# Editing a minibinder against HspR

The target is the bacterial heat shock protein HspR, a MerR family transcriptional regulator.

Target sequence: MSHPIEYYEPVFTIGTIAKKIGVAVQTIRMYEQEGLIIPYKTETGRRMYSLFDLDRLACIRRMITEEGINIQGIKRIFSFIPCWEFKGGLDNDCLSCPAYYDALGPCWSLRNKGEKCLTEDCRQCEVYRLDFHCNKLKSVIFGHDDKHKEQK

Starting binder: SLRKLTKREEFDQKEIVGNWFVENEEELAAKLVKAAPGDASAEELKAILYGITGEKVLELAGGDPALLVAARESAKEDVDDIVYEVLEERMQ

Predicted complex (target, then binder):
């Protein structure tokens, strides 16, 4: 993920991002409630969104409108992300974490995660920030970016 | 007792109300600033904006008490969005 810092800067209101995606504000709120997005919250509690959030929402919309995958299906797809592969490998914390053994939704929605993940800001985590171009989910889940081919 | 809305009815009603708030956001914020004391708390700002929007929220529910419940649930979130914006502007 090599995006400039501005890509993650929360600059859009909920009304603006809903217009950009072509959905109602209520749809954006429902996606947050279902754990599909984590908005930035200002000190007063106002929700703000970045270009990263826009791309994430566009991918979610494509899964729903073009690929026929409902919200529960998207949550299940996110539950298969092998988070330990992005977090330094499988350790005892991971082995006892619901994200590893039985969670039915994304790890960032779990309240009883392993101790090392409980203290992290999931919005900033590389697991959550996986580049959600829809064509990249397969390579994330199945490890498609492995280059086994010897150059010699 | 109130009839139970389907999930679709509840979502559609909230969508109607949320769309109205988004389309009128700038006007509502301006009315709120004009009506409210400069030192109004968040709760005072919310109460004022509920008063400003209450008749329209009733109208959008079309006289159905069950739809009005959903309409008010959406309005609670819509009012929060505007109030927090006004508070942030006053903190500048």
């Amino acid at each position: 993920m090599s995006h400039p810092i501005e890509y993650y800067e929360p600059v859009f209101t909920i009304g603006t991002i809903a217009k950009k995606i072509g959905v109602a504000v209520q749809t954006i709120r429902m996606y947050e409630q279902e754990g599909l997005i984590i908005p930035y919250k200002t000190e007063t509690g106002r929700r703000m969104y970045s270009l990263f959030d826009l791309d994430r929402l566009a991918c979610i919309r494509r899964m729903i409108t073009e690929e026929g995958i409902n919200i529960q299906g998207i949550k299940r797809i996110f539950s298969f992300i092998p988070c330990w592969e992005f977090k330094g490998g499988l350790d005892n914390d991971c082995l006892s974490c619901p994200a590893y053994y039985d969670a039915l939704g994304p790890c960032w929605s779990l309240r009883n995660k392993g101790e090392k993940c409980l203290t992290e800001d999931c919005r900033q985590c590389e697991v959550y920030r996986l580049d959600f171009h829809c064509n990249k989910l397969k390579s994330v889940i199945f490890g498609h970016d492995d280059k086994h081919k010897e150059q010699k | 007792s109130l009839r139970k809305l389907t999930k679709r009815e509840e979502f559609d009603q909230k969508e109607i109300v949320g769309n109205w708030f988004v389309e009128n956001e700038e006007e509502l914020a301006a009315k709120l600033v004009k009506a409210a004391p400069g030192d109004a708390s968040a709760e005072e700002l919310k109460a004022i904006l509920y008063g400003i929007t209450g008749e329209k929220v009733l109208e959008l529910a079309g006289g159905d008490p069950a739809l009005l419940v959903a309409a008010r649930e959406s309005a609670k979130e819509d009012v929060d969005d505007i109030v927090y914006e006004v508070l942030e502007e006053r903190m500048q």

All structures and binding effects here are computational predictions, with no experimental measurements behind them.

## Helix 3 and the target's R46

Round 1 makes the edit E85R in the binder's third helix, and it is predicted to boost binding. The original E85 lies against the target's R46 and forms a salt bridge with it. R85 still lies there, but now puts one positive charge beside another, which would normally count against it.

Meanwhile, the binder's E25 gains its own salt bridge to target R46. That new pairing may outweigh the repulsion, though this is only an inference. The E85R design becomes the template, meaning the best design so far, on which further edits are made and against which they are judged.

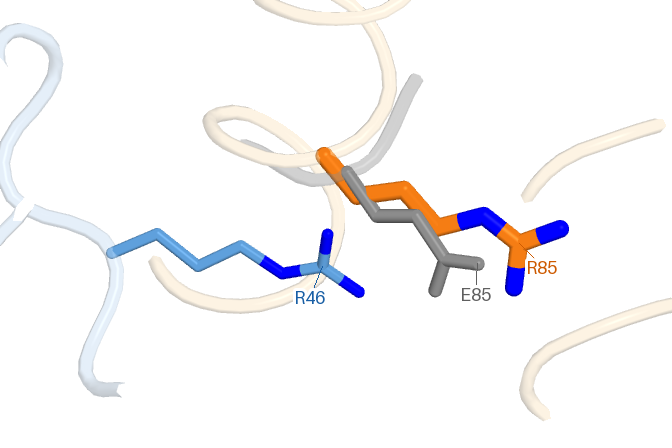
E85R beside target R46, with the old side chain in gray, the new one in orange and target residues in blue. Only one of the repeated predictions is pictured each time, with dashes for its possible hydrogen bonds; the description keeps to bonds found in a majority of the models.

Round 2 tries E88W, which scores below the template. The binder's E88 hydrogen-bonds to the target's T42 and T44, forms a salt bridge with its R46, and fits closely against each of them. Tryptophan has neither the negative charge nor the acceptor oxygens for that job, and the variant cannot be placed reliably on the target. E88 stays.

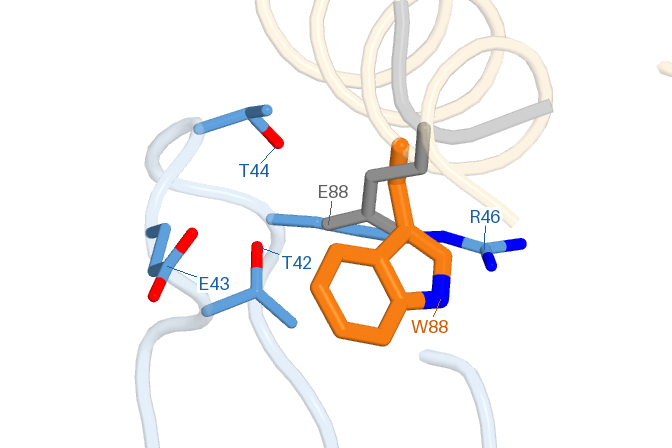
E88W with target residues T42, E43, T44 and R46.

In round 3, E88L is predicted to bind far worse. Leucine is much nearer to glutamate in size, yet the binding arrangement is again uncertain. This suggests that bulk alone is not the issue: a hydrocarbon side chain offers no polar partner to the target's threonine hydroxyls or to its R46.

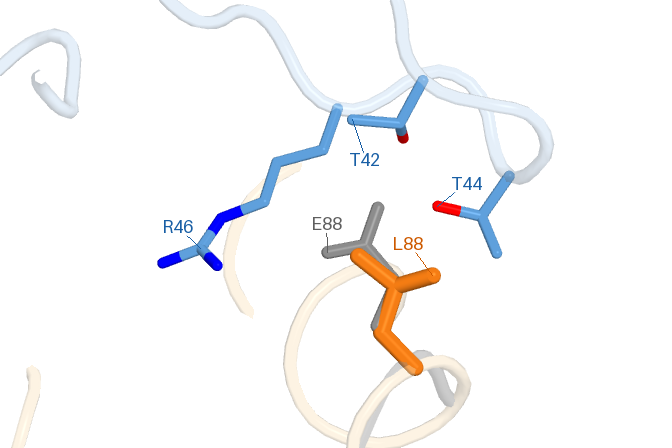
E88L overlaid on the template's pose, near target T42, T44 and R46.

## Around the target's Q26 to Q33 and T42 to R47

Round 4 moves to binder helix 1 with F11I, and the result scores far below the template. F11 rests against Q26, T27 and M30 on a target helix. No dependable pose emerges with isoleucine, so its contacts are unknown. A plausible reading is that a shorter, branched side chain cannot cover the surface that the flat aromatic ring does.

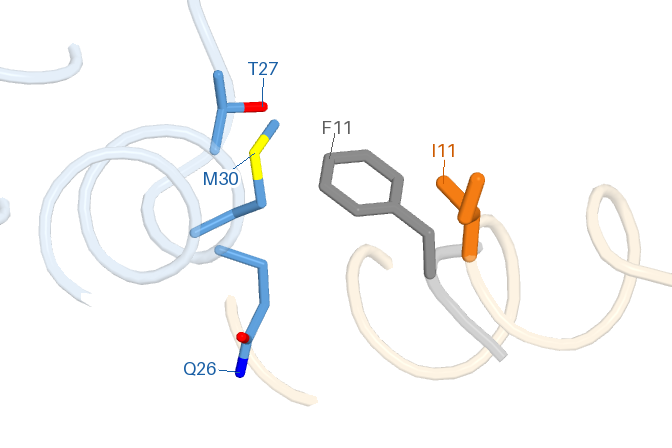
F11I with target residues Q26, T27 and M30.

Round 5 introduces E77W in helix 3, which is predicted to boost binding greatly. In the template, E77 touches the target's R29 and makes a salt bridge with it. W77 stays against R29 and also reaches the target's E32, Q33 and R47. The charge pairing at position 77 is gone, as is the salt bridge from binder D81 to target R29.

The broader packing apparently more than repays those losses. Long polar side chains have carbon-rich stems on which an indole ring can lie, and arginines often interact well with aromatic faces. W77 joins R85 in the template.

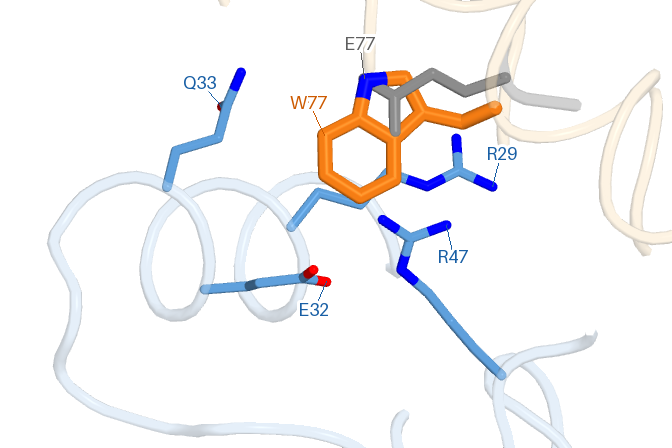
E77W among target residues R29, E32, Q33 and R47.

With E88G in round 6, the design scores far below the new template. Glycine removes the side chain that links the binder to target T42, T44 and R46, and no trustworthy pose is found. Losing those interactions is the likely cause, and glycine's flexibility may also loosen helix 3.

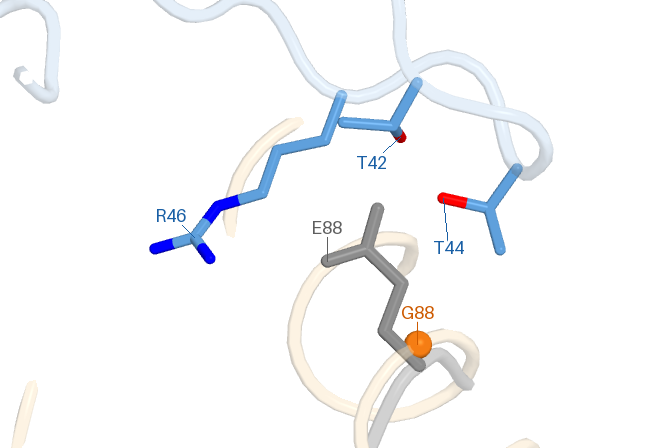
E88G superimposed on the template's pose, with target T42, T44 and R46.

Round 7 tests D78N, and this edit is predicted to diminish binding sharply. Asparagine keeps roughly the shape of aspartate but drops the charge, so the salt bridge to target R29 becomes a hydrogen bond. Elsewhere, binder V22 loses its contact with target G15.

The charge seems to matter here, perhaps because D78 is the acid still paired with target R29 now that binder positions 77 and 81 no longer form salt bridges to it. The template keeps D78.

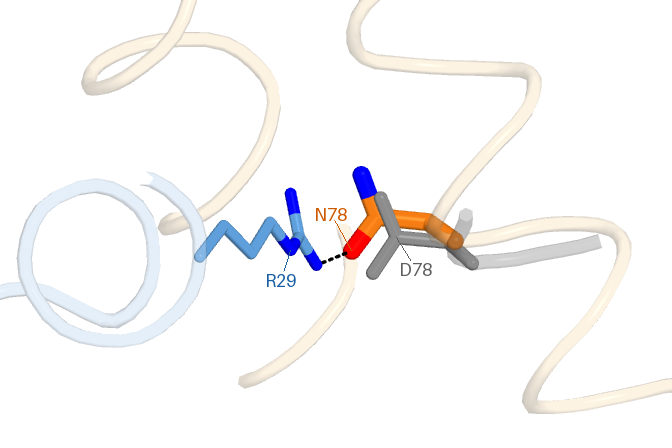
D78N next to target R29.

## Helix 3 away from the contact surface

Round 8 makes the edit V69P, and the variant is predicted to bind worse. Neither valine nor proline at this position has a consistent contact with the target. Binder D81 regains its salt bridge to target R29, but the design loses ground anyway. The contacts do not explain the result; proline, which lacks a backbone NH, may disturb the helix that carries W77, D78 and E88.

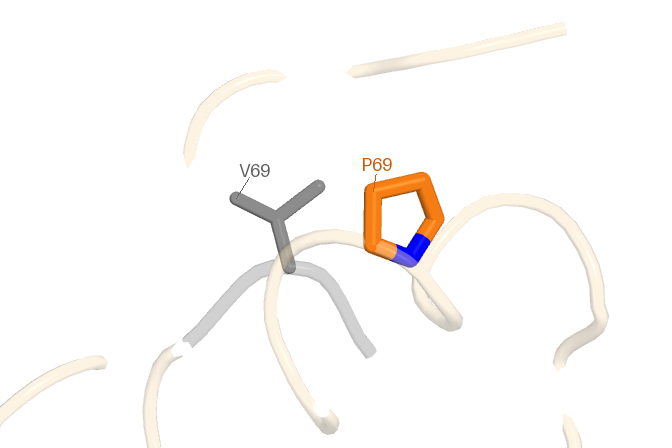
V69P with the earlier binder laid onto the new pose, and no target residue near enough to be drawn.

## Helices 1 and 3 along the target's A24 to Q33

In round 9, E15Y scores far below the template. The binder's E15 sits against target A24, and tyrosine does the same without gaining another partner. The contacts leave the drop unexplained, although the added bulk or the lost charge could contribute. An aromatic ring is evidently no general recipe for improving this interface.

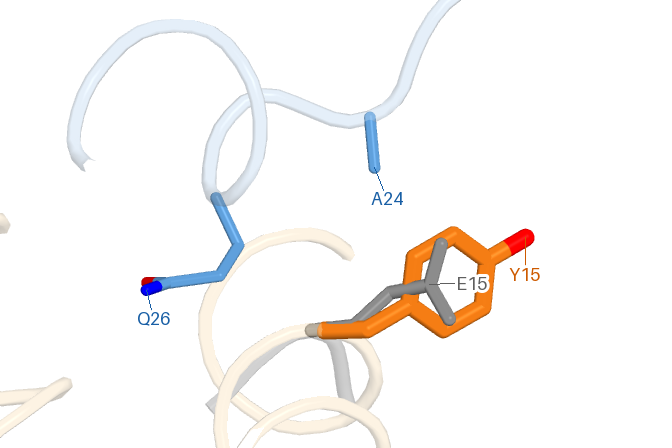
E15Y with target residues A24 and Q26.

Round 10 tries W77R, which is predicted to diminish binding greatly. The tryptophan spans target R29, E32, Q33 and R47, whereas the arginine variant has no well-defined placement. Arginine might in principle pair with target E32, but it would also bring positive charge toward R29 and R47. Since tryptophan outperforms both glutamate and arginine here, the patch appears to prefer a broad, uncharged surface.

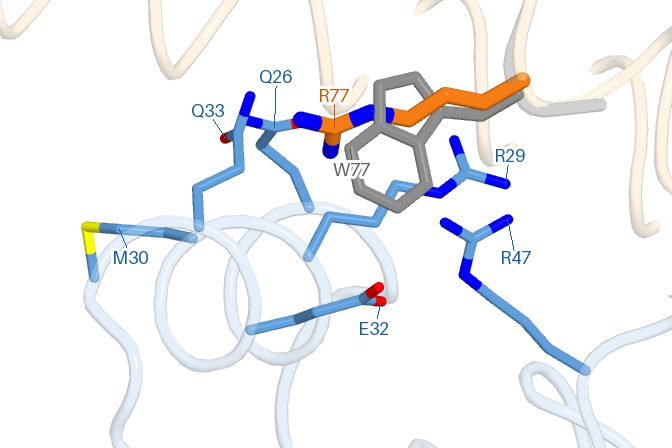
W77R laid onto the template's pose, with target residues including R29, E32, Q33 and R47.

Round 11 brings N19S, and the design scores about level with the template. The binder's N19 only grazes target A24 and V25, and serine makes no lasting contact at all. Binder E15 picks up hydrogen bonds to the backbone of target V25 and Q26, with no clear net benefit. The asparagine's own contact probably contributes little, but without an improvement the template retains N19.

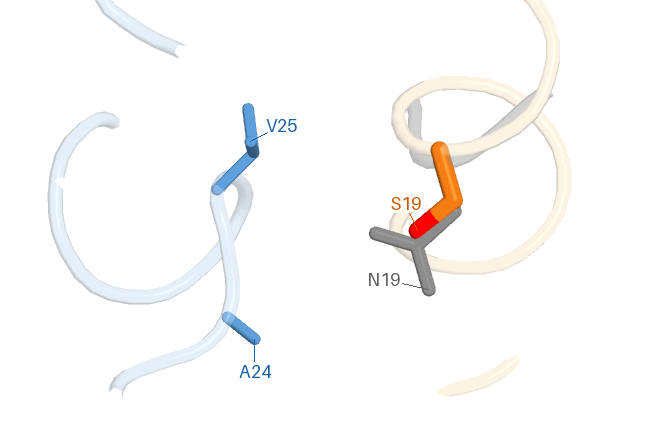
N19S near target A24 and V25.

## The target's R46 region and A24 to Q26

Round 12 tests R85L, and this variant is predicted to bind much worse. Leucine keeps the contact with target R46 and removes the close approach of like charges, while binder V22 loses touch with target G15.

Simple charge reasoning would expect a gain, so the local contacts do not account for this. Arginine beats both glutamate and leucine at position 85, possibly through an indirect effect on how the binder sits on the target.

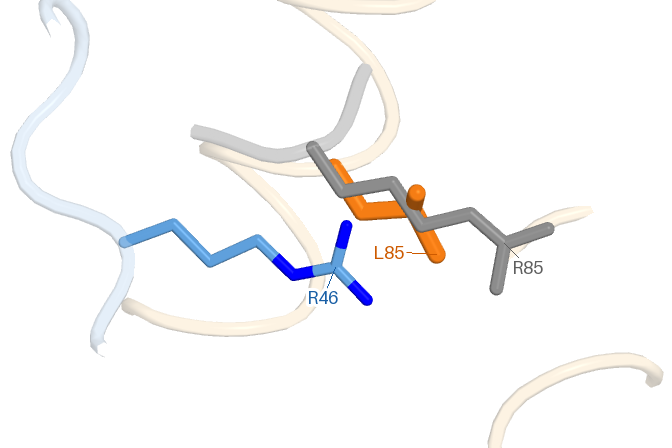
R85L beside target R46.

In round 13, N19M scores far below the template. Methionine turns the asparagine's glancing contact into real packing against target V25, but the neighbors rearrange. Binder V22 loses target V25, and binder F11 gives up target M30 while gaining A24. Binder E15 now touches target V25 and hydrogen-bonds to its backbone. The longer side chain seems to win its contact by pushing helix 1 out of a better fit.

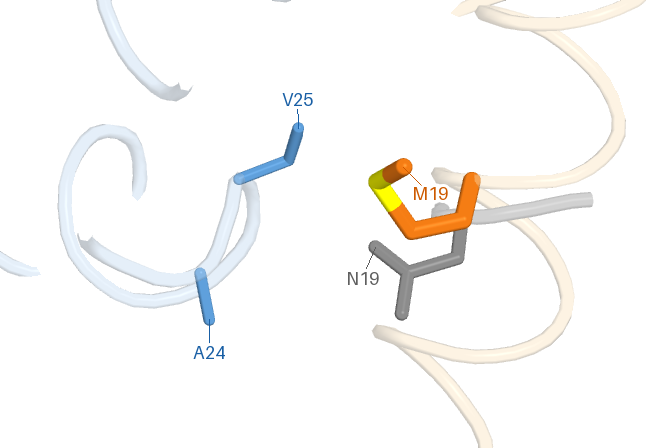
N19M with target residues A24 and V25.

The edit in round 14 is K14L, which is predicted to diminish binding substantially. Both lysine and leucine lie against target Q26, but with leucine the binder's F11 no longer contacts target T27. Replacing a long, flexible, charged side chain with a branched hydrocarbon may unsettle the packing one helical turn away.

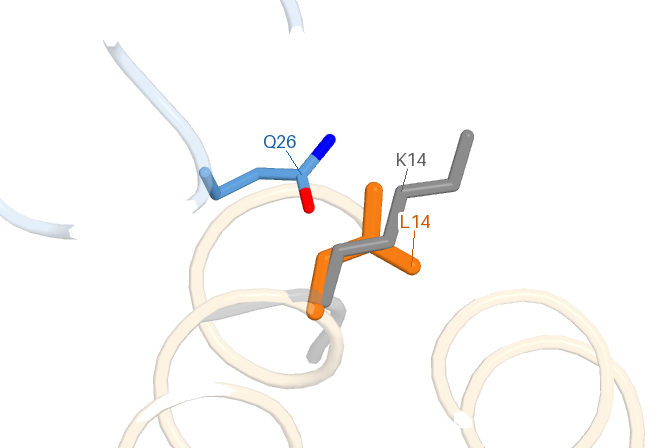
K14L next to target Q26.

Round 15 introduces N19H, and the design is predicted to bind far worse. Where asparagine lightly brushes target A24 and V25, histidine yields no pose reliable enough to inspect. Taken with the serine and methionine results, this points to limited room at binder position 19: a smaller residue is tolerated, while both larger ones are costly.

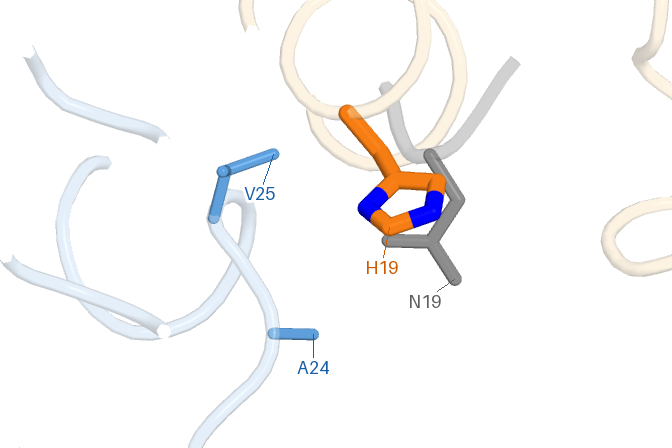
N19H overlaid on the template's pose, near target A24 and V25.

With K14R in round 16, predicted binding is essentially unchanged. Arginine rests against target Q26 just as lysine does. Leucine also makes that contact yet fares much worse, so length, positive charge or both are probably what the position needs. These edits cannot separate the two properties, and K14 remains in the template.

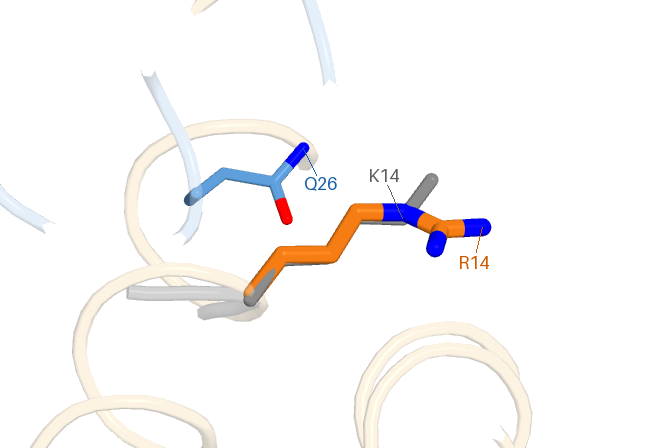
K14R beside target Q26.

Round 17 makes the edit E88P, which scores far below the template. Proline cannot reproduce the glutamate's hydrogen bonds to target T42 and T44 or its salt bridge to R46, and the variant's position on the target is unresolved. Helix distortion may add to the cost, but the simplest explanation shared by tryptophan, leucine, glycine and proline is the missing carboxylate.

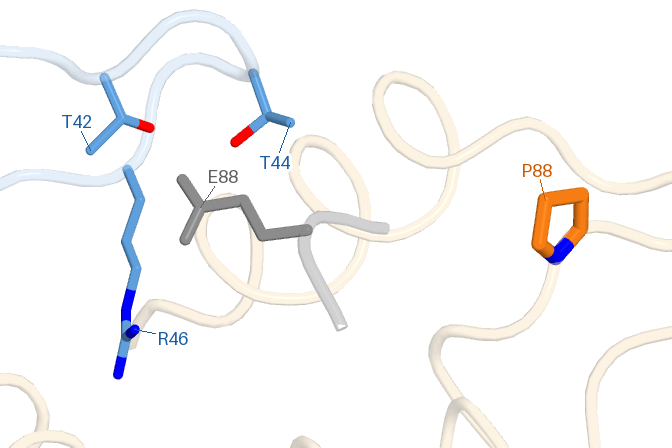
E88P superimposed on the template's pose, with target T42, T44 and R46.

## The whole interface

The best design carries E85R and E77W. It is predicted to bind far better than the starting binder, and its interface is modelled with confidence.

Final binder: SLRKLTKREEFDQKEIVGNWFVENEEELAAKLVKAAPGDASAEELKAILYGITGEKVLELAGGDPALLVAARESAKWDVDDIVYRVLEERMQ

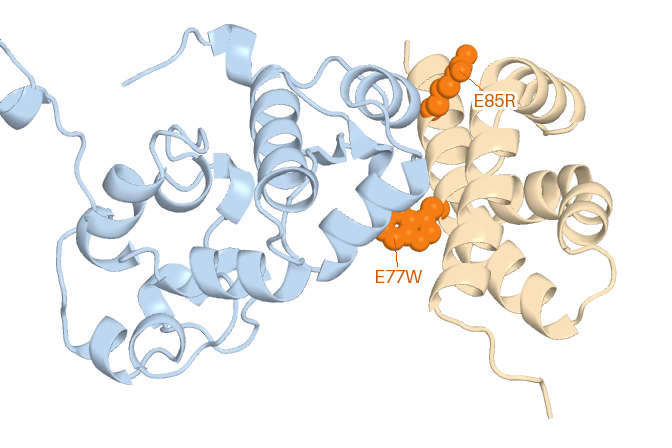
The final complex, with the target in pale blue, the binder in pale orange and the side chains that differ from the start as orange spheres.

On binder helix 3, the predictions favor a large aromatic at position 77, where tryptophan covers target R29, E32, Q33 and R47, and a negative charge at 78 to pair with R29. They also favor glutamate at 88 to engage target T42, T44 and R46. Arginine is the best residue tried at 85, accompanied by a salt bridge from binder E25 to target R46. Binder Y84 lies against target T44, G45 and R46, although no edit tests it.

On helix 1, the predictions favor phenylalanine at 11 against target Q26, T27 and M30, lysine or arginine at 14, and glutamate over tyrosine at 15. Position 19 does best with a small polar residue such as asparagine or serine, which leaves binder V22 in contact with target G15 and V25.

The changes they disfavor are removing the acid at 78 or 88, giving up the ring at 11 or 77, enlarging 19, placing leucine at 14 or 85, and putting proline into helix 3, even at a position that makes no steady contact with the target.